# Reading the interface of a minibinder for a NifU domain

The surface this binder covers is formed mainly by two helical stretches of the target, one near the start of the chain and one much further along. Leucine, methionine, tyrosine and isoleucine side chains offer a hydrophobic patch, with acidic glutamates and aspartates alongside. The target is a bacterial protein containing the N-terminal domain of NifU, from the NIF system of iron-sulfur cluster assembly.

Target sequence: MVSDELNEMYEEIVMDHYHNPRNTEFLSKPDYEVEKNNPFCGDEIKLQISLDQNQKIVVSVTGRGCAISQASGSLMAEKINLLPYKELQSNVDLFRKLIRDEMLSEEELDLLGDVSALSGVRKFPVRIKCAMLSWVALEEIIKKNN

The starting design is a helical minibinder of 74 residues: NERRRAQERRVLSPEDLAVLEEVRHFPAAFPRYLEAGAEKYGRLARESPENRFKFEWFRRAHRVFRIYLAIKAQ

All structures here are predicted, and the verdicts on binding are computed from them rather than measured. Each design is made from and compared with the parent, meaning the best design so far.

## 1. Positions 24 and 28

In a binder loop, Arg24 forms a salt bridge with target Glu106, and the backbone of Ala28 hydrogen-bonds to target Asp114. What happens on changing arginine 24 to asparagine and alanine 28 to glutamine?

Result: By the model, this design is far less likely to bind. It has no reliable placement on the target. Losing a positive charge beside an acidic surface may matter, but the two substitutions cannot be separated.

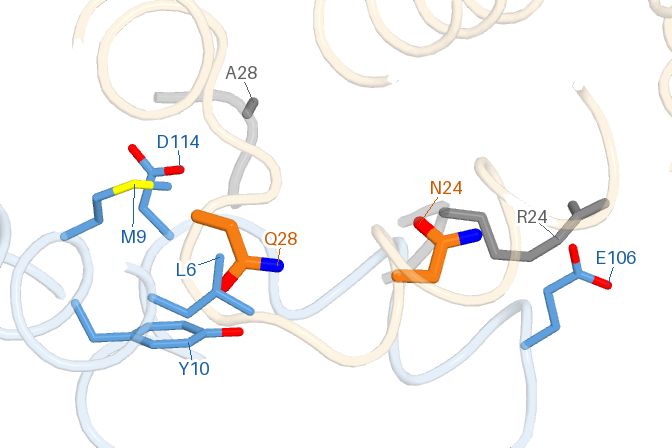
Arginine 24 to asparagine and alanine 28 to glutamine are laid onto the parent's pose, with old side chains gray, new ones orange and target residues, including Glu106 and Asp114, blue. In every panel, a dashed line is a polar contact in that particular model; a bond that most other predictions lack is treated as absent in the text.

## 2. Positions 27 and 28

Next to Ala28 and its backbone hydrogen bond, binder Pro27 rests against target Tyr10, Ile13 and Asp114. How does the loop respond to changing proline 27 to leucine and alanine 28 to tyrosine?

Result: Predicted binding becomes much less likely, and no trustworthy arrangement of the complex emerges. Two larger side chains may crowd the loop, or it may need proline's rigidity.

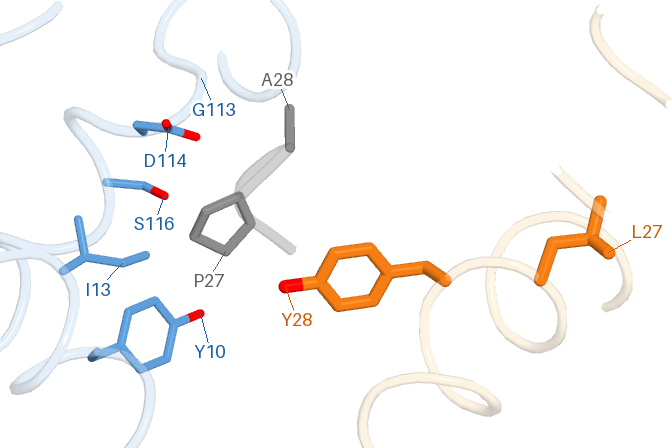
Proline 27 to leucine and alanine 28 to tyrosine are overlaid on the parent's pose near target Tyr10, Ile13 and Asp114.

## 3. Positions 34 and 68

Leu34, in the binder's third helix, touches target Met9, while Tyr68, in its fourth, hydrogen-bonds to target Asp110. What follows from changing leucine 34 to phenylalanine and tyrosine 68 to phenylalanine?

Result: The model finds binding far less likely and cannot place the binder with confidence. Either the added bulk or the missing hydroxyl could be responsible.

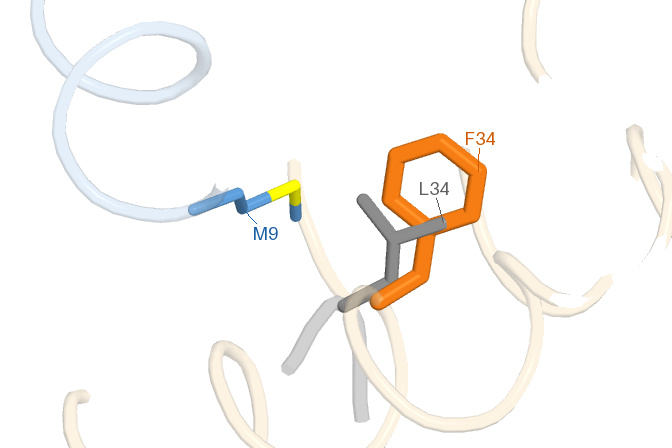
Leucine 34 to phenylalanine is shown beside target Met9.

## 4. Position 26

Phe26, in the binder loop, contacts target Leu6. What does changing phenylalanine 26 to leucine do?

Result: This design is far more likely to bind, by the model, and becomes the parent. Leu26 reaches target Leu6, Met9 and Tyr10, and the binder shifts. Its Pro27 gains target Leu109 and Gly113, and its Glu22 hydrogen-bonds to target Ser3, although its Arg4 and Arg5 lose their salt bridges to target Asp110 and Glu106. The smaller, branched side chain probably lets the loop settle better onto the hydrophobic patch.

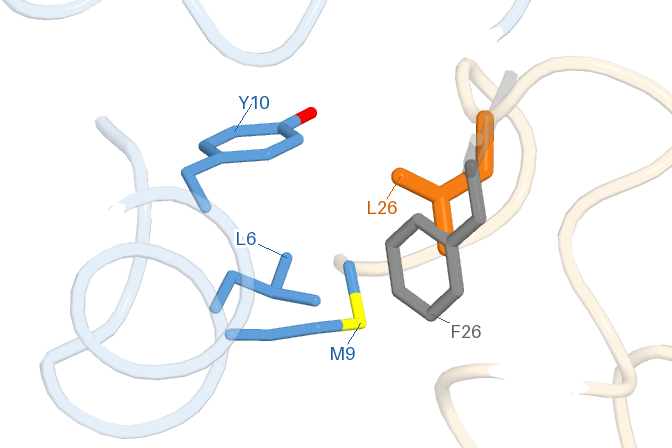
Phenylalanine 26 to leucine appears with target Leu6, Met9 and Tyr10.

## 5. Position 34

Binder Leu34 still lies against target Met9. What if we change leucine 34 to lysine?

Result: Binding is much less likely in the prediction, which yields no dependable pose. A plausible reason is the cost of burying a charge against methionine.

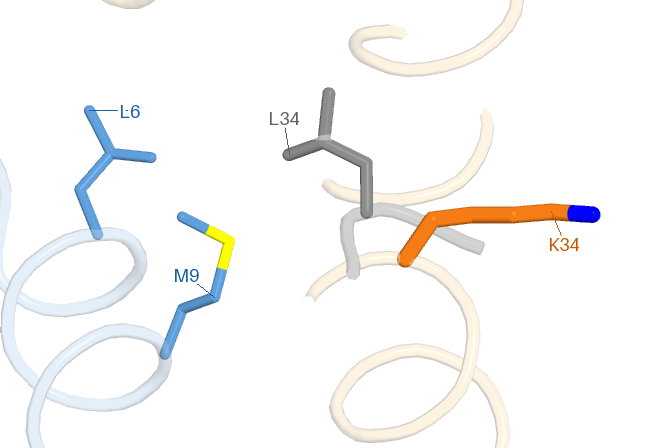
Leucine 34 to lysine is laid onto the parent's pose beside target Leu6 and Met9.

## 6. Position 33

Tyr33, in the binder's third helix, touches target Met9, Ile13 and Asp114 and hydrogen-bonds to that aspartate. What is the effect of changing tyrosine 33 to phenylalanine?

Result: The modelled likelihood of binding is about the same, and the parent stays. Phe33 keeps the packing without the hydrogen bond, suggesting that the hydroxyl adds little.

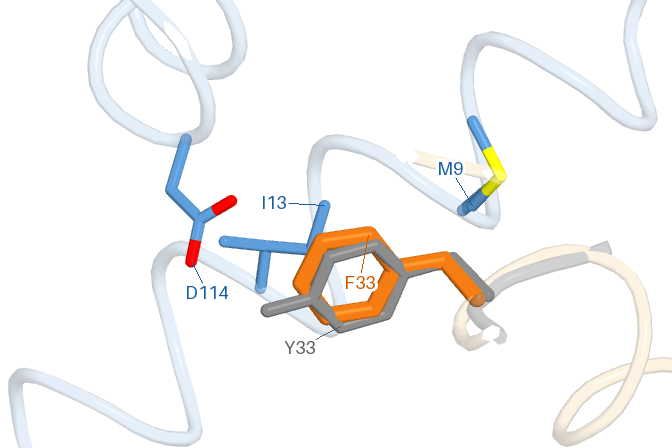
Tyrosine 33 to phenylalanine is drawn with target Met9, Ile13 and Asp114.

## 7. Position 34

Return to binder Leu34 and its contact with target Met9. How does changing leucine 34 to phenylalanine fare on its own?

Result: The model makes this design far less likely to bind. Phe34 still meets target Met9, and some new contacts form elsewhere, but binder Leu26, Phe30 and Trp57 lose target Met9, Gly113 and Leu6, respectively. The ring seems to disturb its neighbors. Together with the lysine result, this suggests that both shape and hydrophobicity matter here.

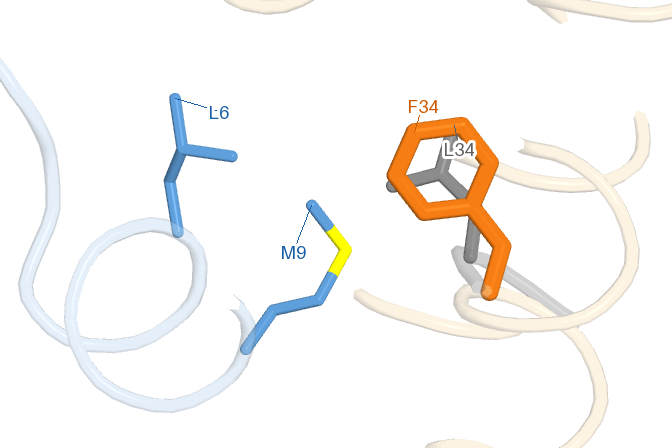
Leucine 34 to phenylalanine is seen with target Leu6 and Met9.

## 8. Positions 37 and 53

Gly37, in the binder's third helix, makes no lasting target contact, and Phe53, in its fourth, only grazes target Glu5. What comes of changing glycine 37 to methionine and phenylalanine 53 to arginine?

Result: Binding is more likely, by the model, and both substitutions pass into the new parent. Met37 lies along target Glu8, Met9 and Glu12, while Arg53 forms a salt bridge with target Glu5. Added packing, charge pairing or both may explain the gain, which comes despite binder Glu22 now sitting near the like charge of target Glu5.

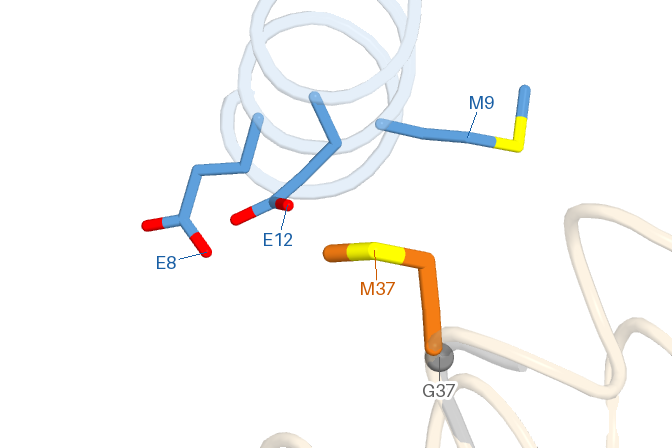
Glycine 37 to methionine is shown with target Glu8, Met9 and Glu12.

## 9. Positions 37 and 57

Binder Met37 now covers target Glu8, Met9 and Glu12, and Trp57, in the fourth helix, meets target Glu5 and Leu6. What about changing methionine 37 to alanine and tryptophan 57 to phenylalanine?

Result: This design is predicted to be less likely to bind. Ala37 has no stable contact, Phe57 keeps the tryptophan's partners, and binder Leu26 loses target Leu6 and Met9. Smaller side chains probably loosen the packing, though neither substitution can be blamed alone.

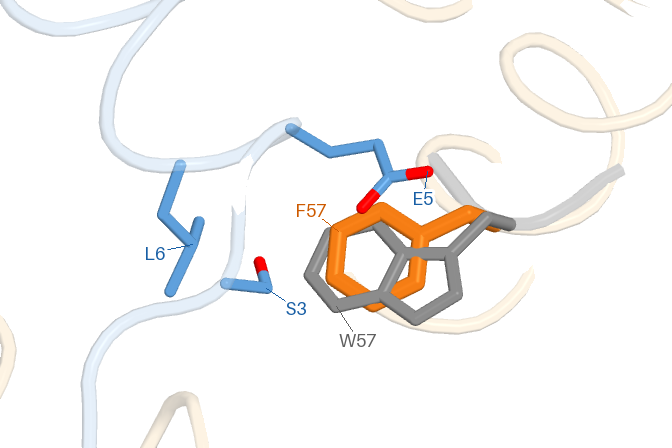
Tryptophan 57 to phenylalanine appears beside target Ser3, Glu5 and Leu6.

## 10. Position 25

His25, in the binder loop, just brushes target Leu109. What happens on changing histidine 25 to leucine?

Result: The model sees binding as about equally likely, so the parent is kept. Leu25 does pack against target Leu109, a reminder that an extra hydrophobic contact need not bring a benefit.

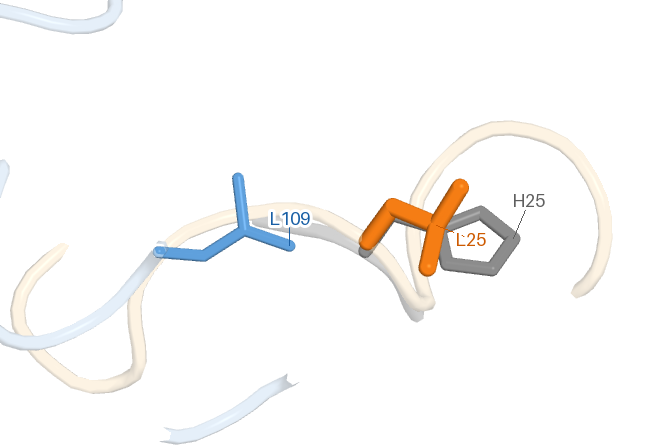
Histidine 25 to leucine is drawn next to target Leu109.

## 11. Position 58

Phe58 sits in the binder's fourth helix, against target Glu5. How does the design respond to changing phenylalanine 58 to proline?

Result: It becomes far less likely to bind, by the model. Pro58 makes no persistent contact, and binder Met37 trades target Glu12 for Glu5. Proline lacks the backbone hydrogen that a helix uses for bonding, so it may distort the helix as well as removing the ring.

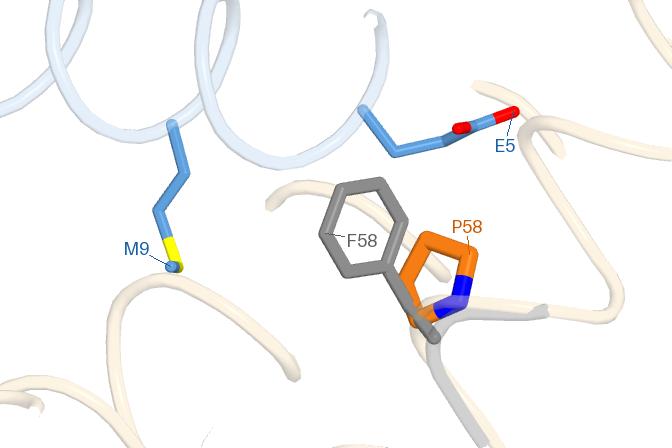
Phenylalanine 58 to proline is shown near target Glu5 and Met9.

## 12. Positions 30 and 33

Phe30, in the binder's third helix, spans target Met9, Tyr10, Ile13, Gly113 and Asp114. Binder Tyr33 shares part of that surface and hydrogen-bonds to the aspartate. What follows from changing phenylalanine 30 to proline and tyrosine 33 to arginine?

Result: The predicted chance of binding falls steeply. Pro30 holds no steady contact, and Arg33 keeps only target Met9 and Ile13. The binder shifts, losing the bond from its Ala28 backbone to target Asp110 and the salt bridge from its Arg32 to target Asp114. Removing both rings probably takes away a central support.

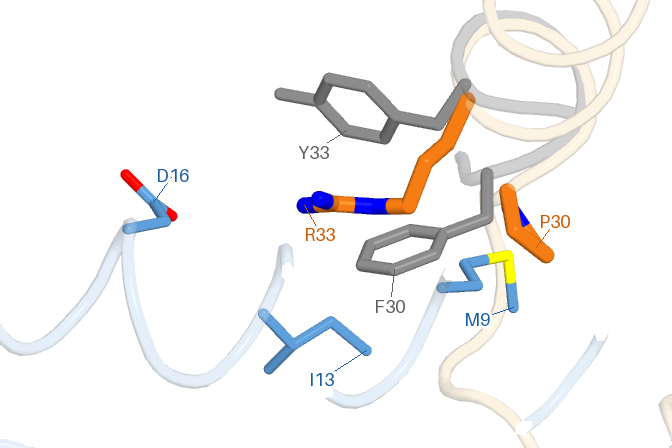
Phenylalanine 30 to proline and tyrosine 33 to arginine appear near target Met9, Ile13 and Asp16, with the parent laid onto the new pose.

## 13. Position 23

Val23, in the binder's second helix, rests on target Leu6. What if we change valine 23 to phenylalanine?

Result: By the model, binding is much less likely. Despite its size, Phe23 hardly reaches target Leu6, and binder Leu26 and Pro27 lose target Met9 and Leu109, respectively. The ring probably fits poorly in valine's space and disturbs the loop.

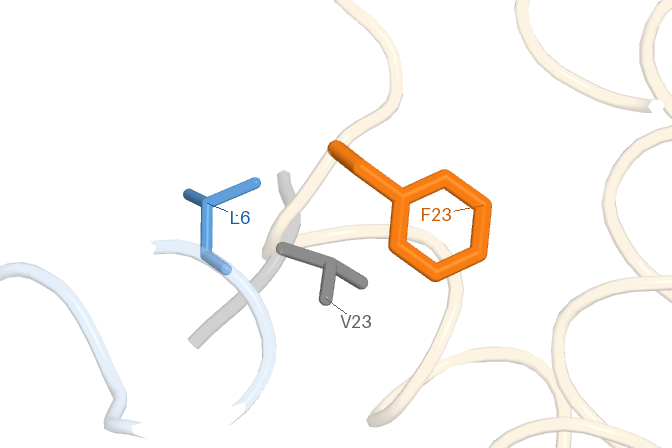
Valine 23 to phenylalanine is seen beside target Leu6.

## 14. Positions 30 and 68

Binder Phe30 touches both stretches of the target, and in this parent Tyr68 hydrogen-bonds to target Glu106. What comes of changing phenylalanine 30 to tyrosine and tyrosine 68 to arginine?

Result: The design is less likely to bind, according to the model. Tyr30 keeps the packing and adds hydrogen bonds to target Ser116 and the backbone of Gly113, Asp114 and Ala117. Arg68 forms a salt bridge with target Glu106. These contacts do not explain the decline, though burying a hydroxyl might cost more than its bonds repay.

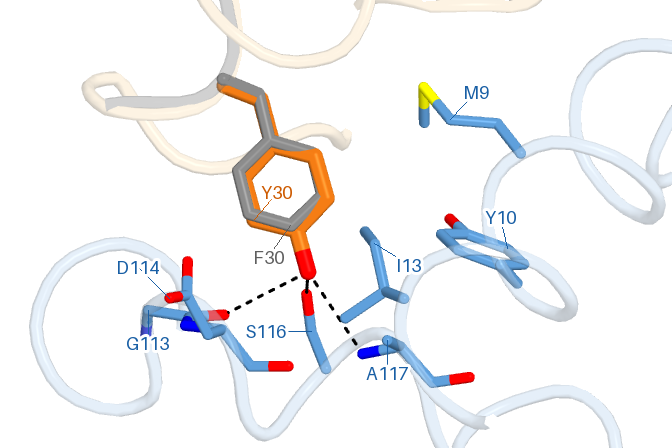
Phenylalanine 30 to tyrosine is drawn among target residues including Tyr10, Gly113, Asp114, Ser116 and Ala117.

## 15. Position 27

In the binder loop, Pro27 lies against target Leu109 and Gly113. What does changing proline 27 to tyrosine do?

Result: Modelled binding becomes far less likely. Tyr27 touches target Asp110 instead, binder Ala28 loses its backbone bond to that residue, and binder Leu26 loses target Met9. As design 2 also hints, the compact, rigid proline may hold the loop in shape.

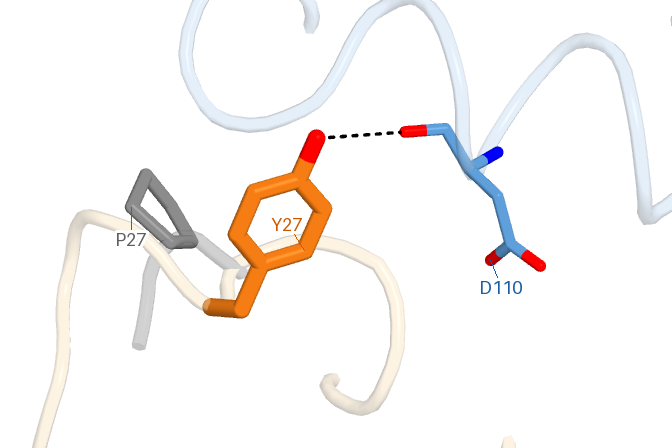
Proline 27 to tyrosine is shown by target Asp110, with the parent laid onto the new pose.

## 16. Position 68

Binder Tyr68 hydrogen-bonds to target Glu106. How does changing tyrosine 68 to phenylalanine fare alone?

Result: This design is about as likely to bind as the parent, by the model, and is not carried forward. Phe68 only skims target Glu106, while binder Lys72 gains a salt bridge to target Asp110. The hydrogen bond appears dispensable here.

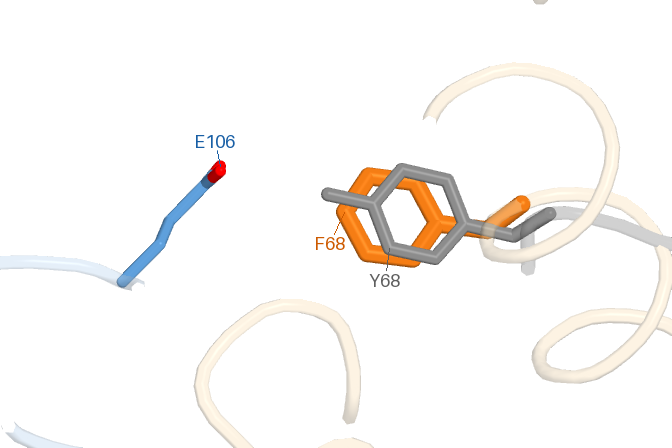
Tyrosine 68 to phenylalanine appears with target Glu106.

## 17. Positions 30 and 68

Consider again binder Phe30 on the hydrophobic patch and Tyr68, bonded to target Glu106. What happens on changing phenylalanine 30 to glutamine and tyrosine 68 to arginine?

Result: The model rates binding as far less likely. Arg68 again pairs with target Glu106, but Gln30 retains only a faint contact with target Asp114. Design 14 shares Arg68 and loses less, which suggests that an aromatic ring at position 30 matters.

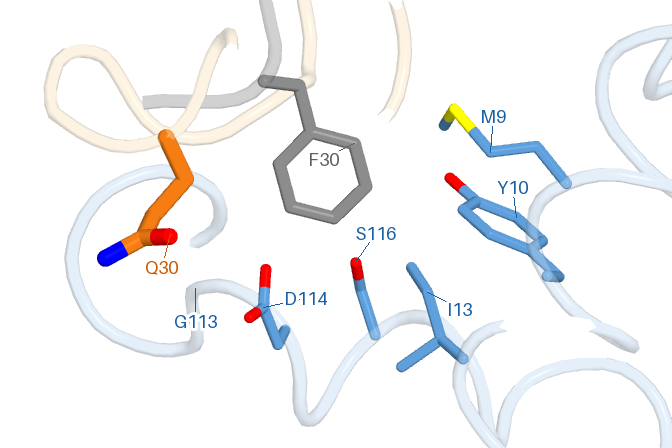
Phenylalanine 30 to glutamine is seen among target residues including Met9, Tyr10, Ile13 and Asp114.

## 18. Positions 4 and 68

Arg4, in the binder's first helix, forms a salt bridge with target Glu106, the hydrogen-bond partner of binder Tyr68. What follows from changing arginine 4 to glutamate and tyrosine 68 to alanine?

Result: The predicted likelihood of binding is essentially unchanged, and the parent stays. Neither new residue keeps a regular target contact, so these polar links seem to contribute little.

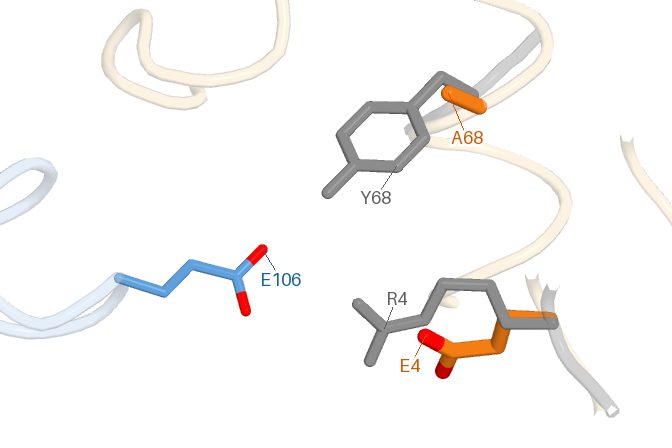
Arginine 4 to glutamate and tyrosine 68 to alanine are drawn with target Glu106.

## What this target wants from a binder

The best overall is design 8, which the model finds far more likely to bind than the start. It carries phenylalanine 26 to leucine, glycine 37 to methionine and phenylalanine 53 to arginine.

Its sequence is: NERRRAQERRVLSPEDLAVLEEVRHLPAAFPRYLEAMAEKYGRLARESPENRRKFEWFRRAHRVFRIYLAIKAQ

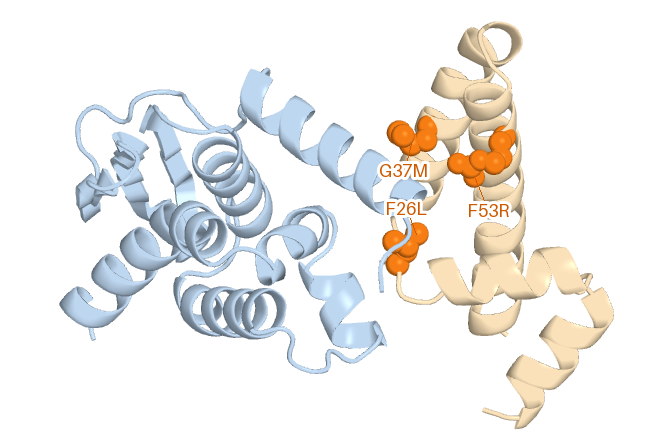
The whole final complex shows the target in pale blue, the binder in pale orange and the side chains that differ from the start as orange spheres.

The predictions favor a closely fitted hydrophobic face over target Leu6, Met9, Tyr10 and Ile13, extending to Leu109 and Gly113. On the binder, that means a compact valine at 23, leucines at 26 and 34, proline at 27 and an aromatic ring at 30, with phenylalanine the best supported. Either tyrosine or phenylalanine serves at 33.

Around this core, the predictions favor binder Met37 together with Arg53, which pairs with target Glu5, and retaining binder Trp57 and Phe58. The evidence for positions 37, 53 and 57 comes only from paired substitutions. Binder positions 4, 25 and 68 tolerate some change, and the links from 4 and 68 to target Glu106 look optional.

The predictions argue against phenylalanine at binder positions 23, 26 and 34, lysine at 34, a bulky residue at 27, loss of the ring at 30 and proline at 58. On this surface they reward the fit of the hydrophobic side chains more consistently than extra hydrogen bonds or salt bridges.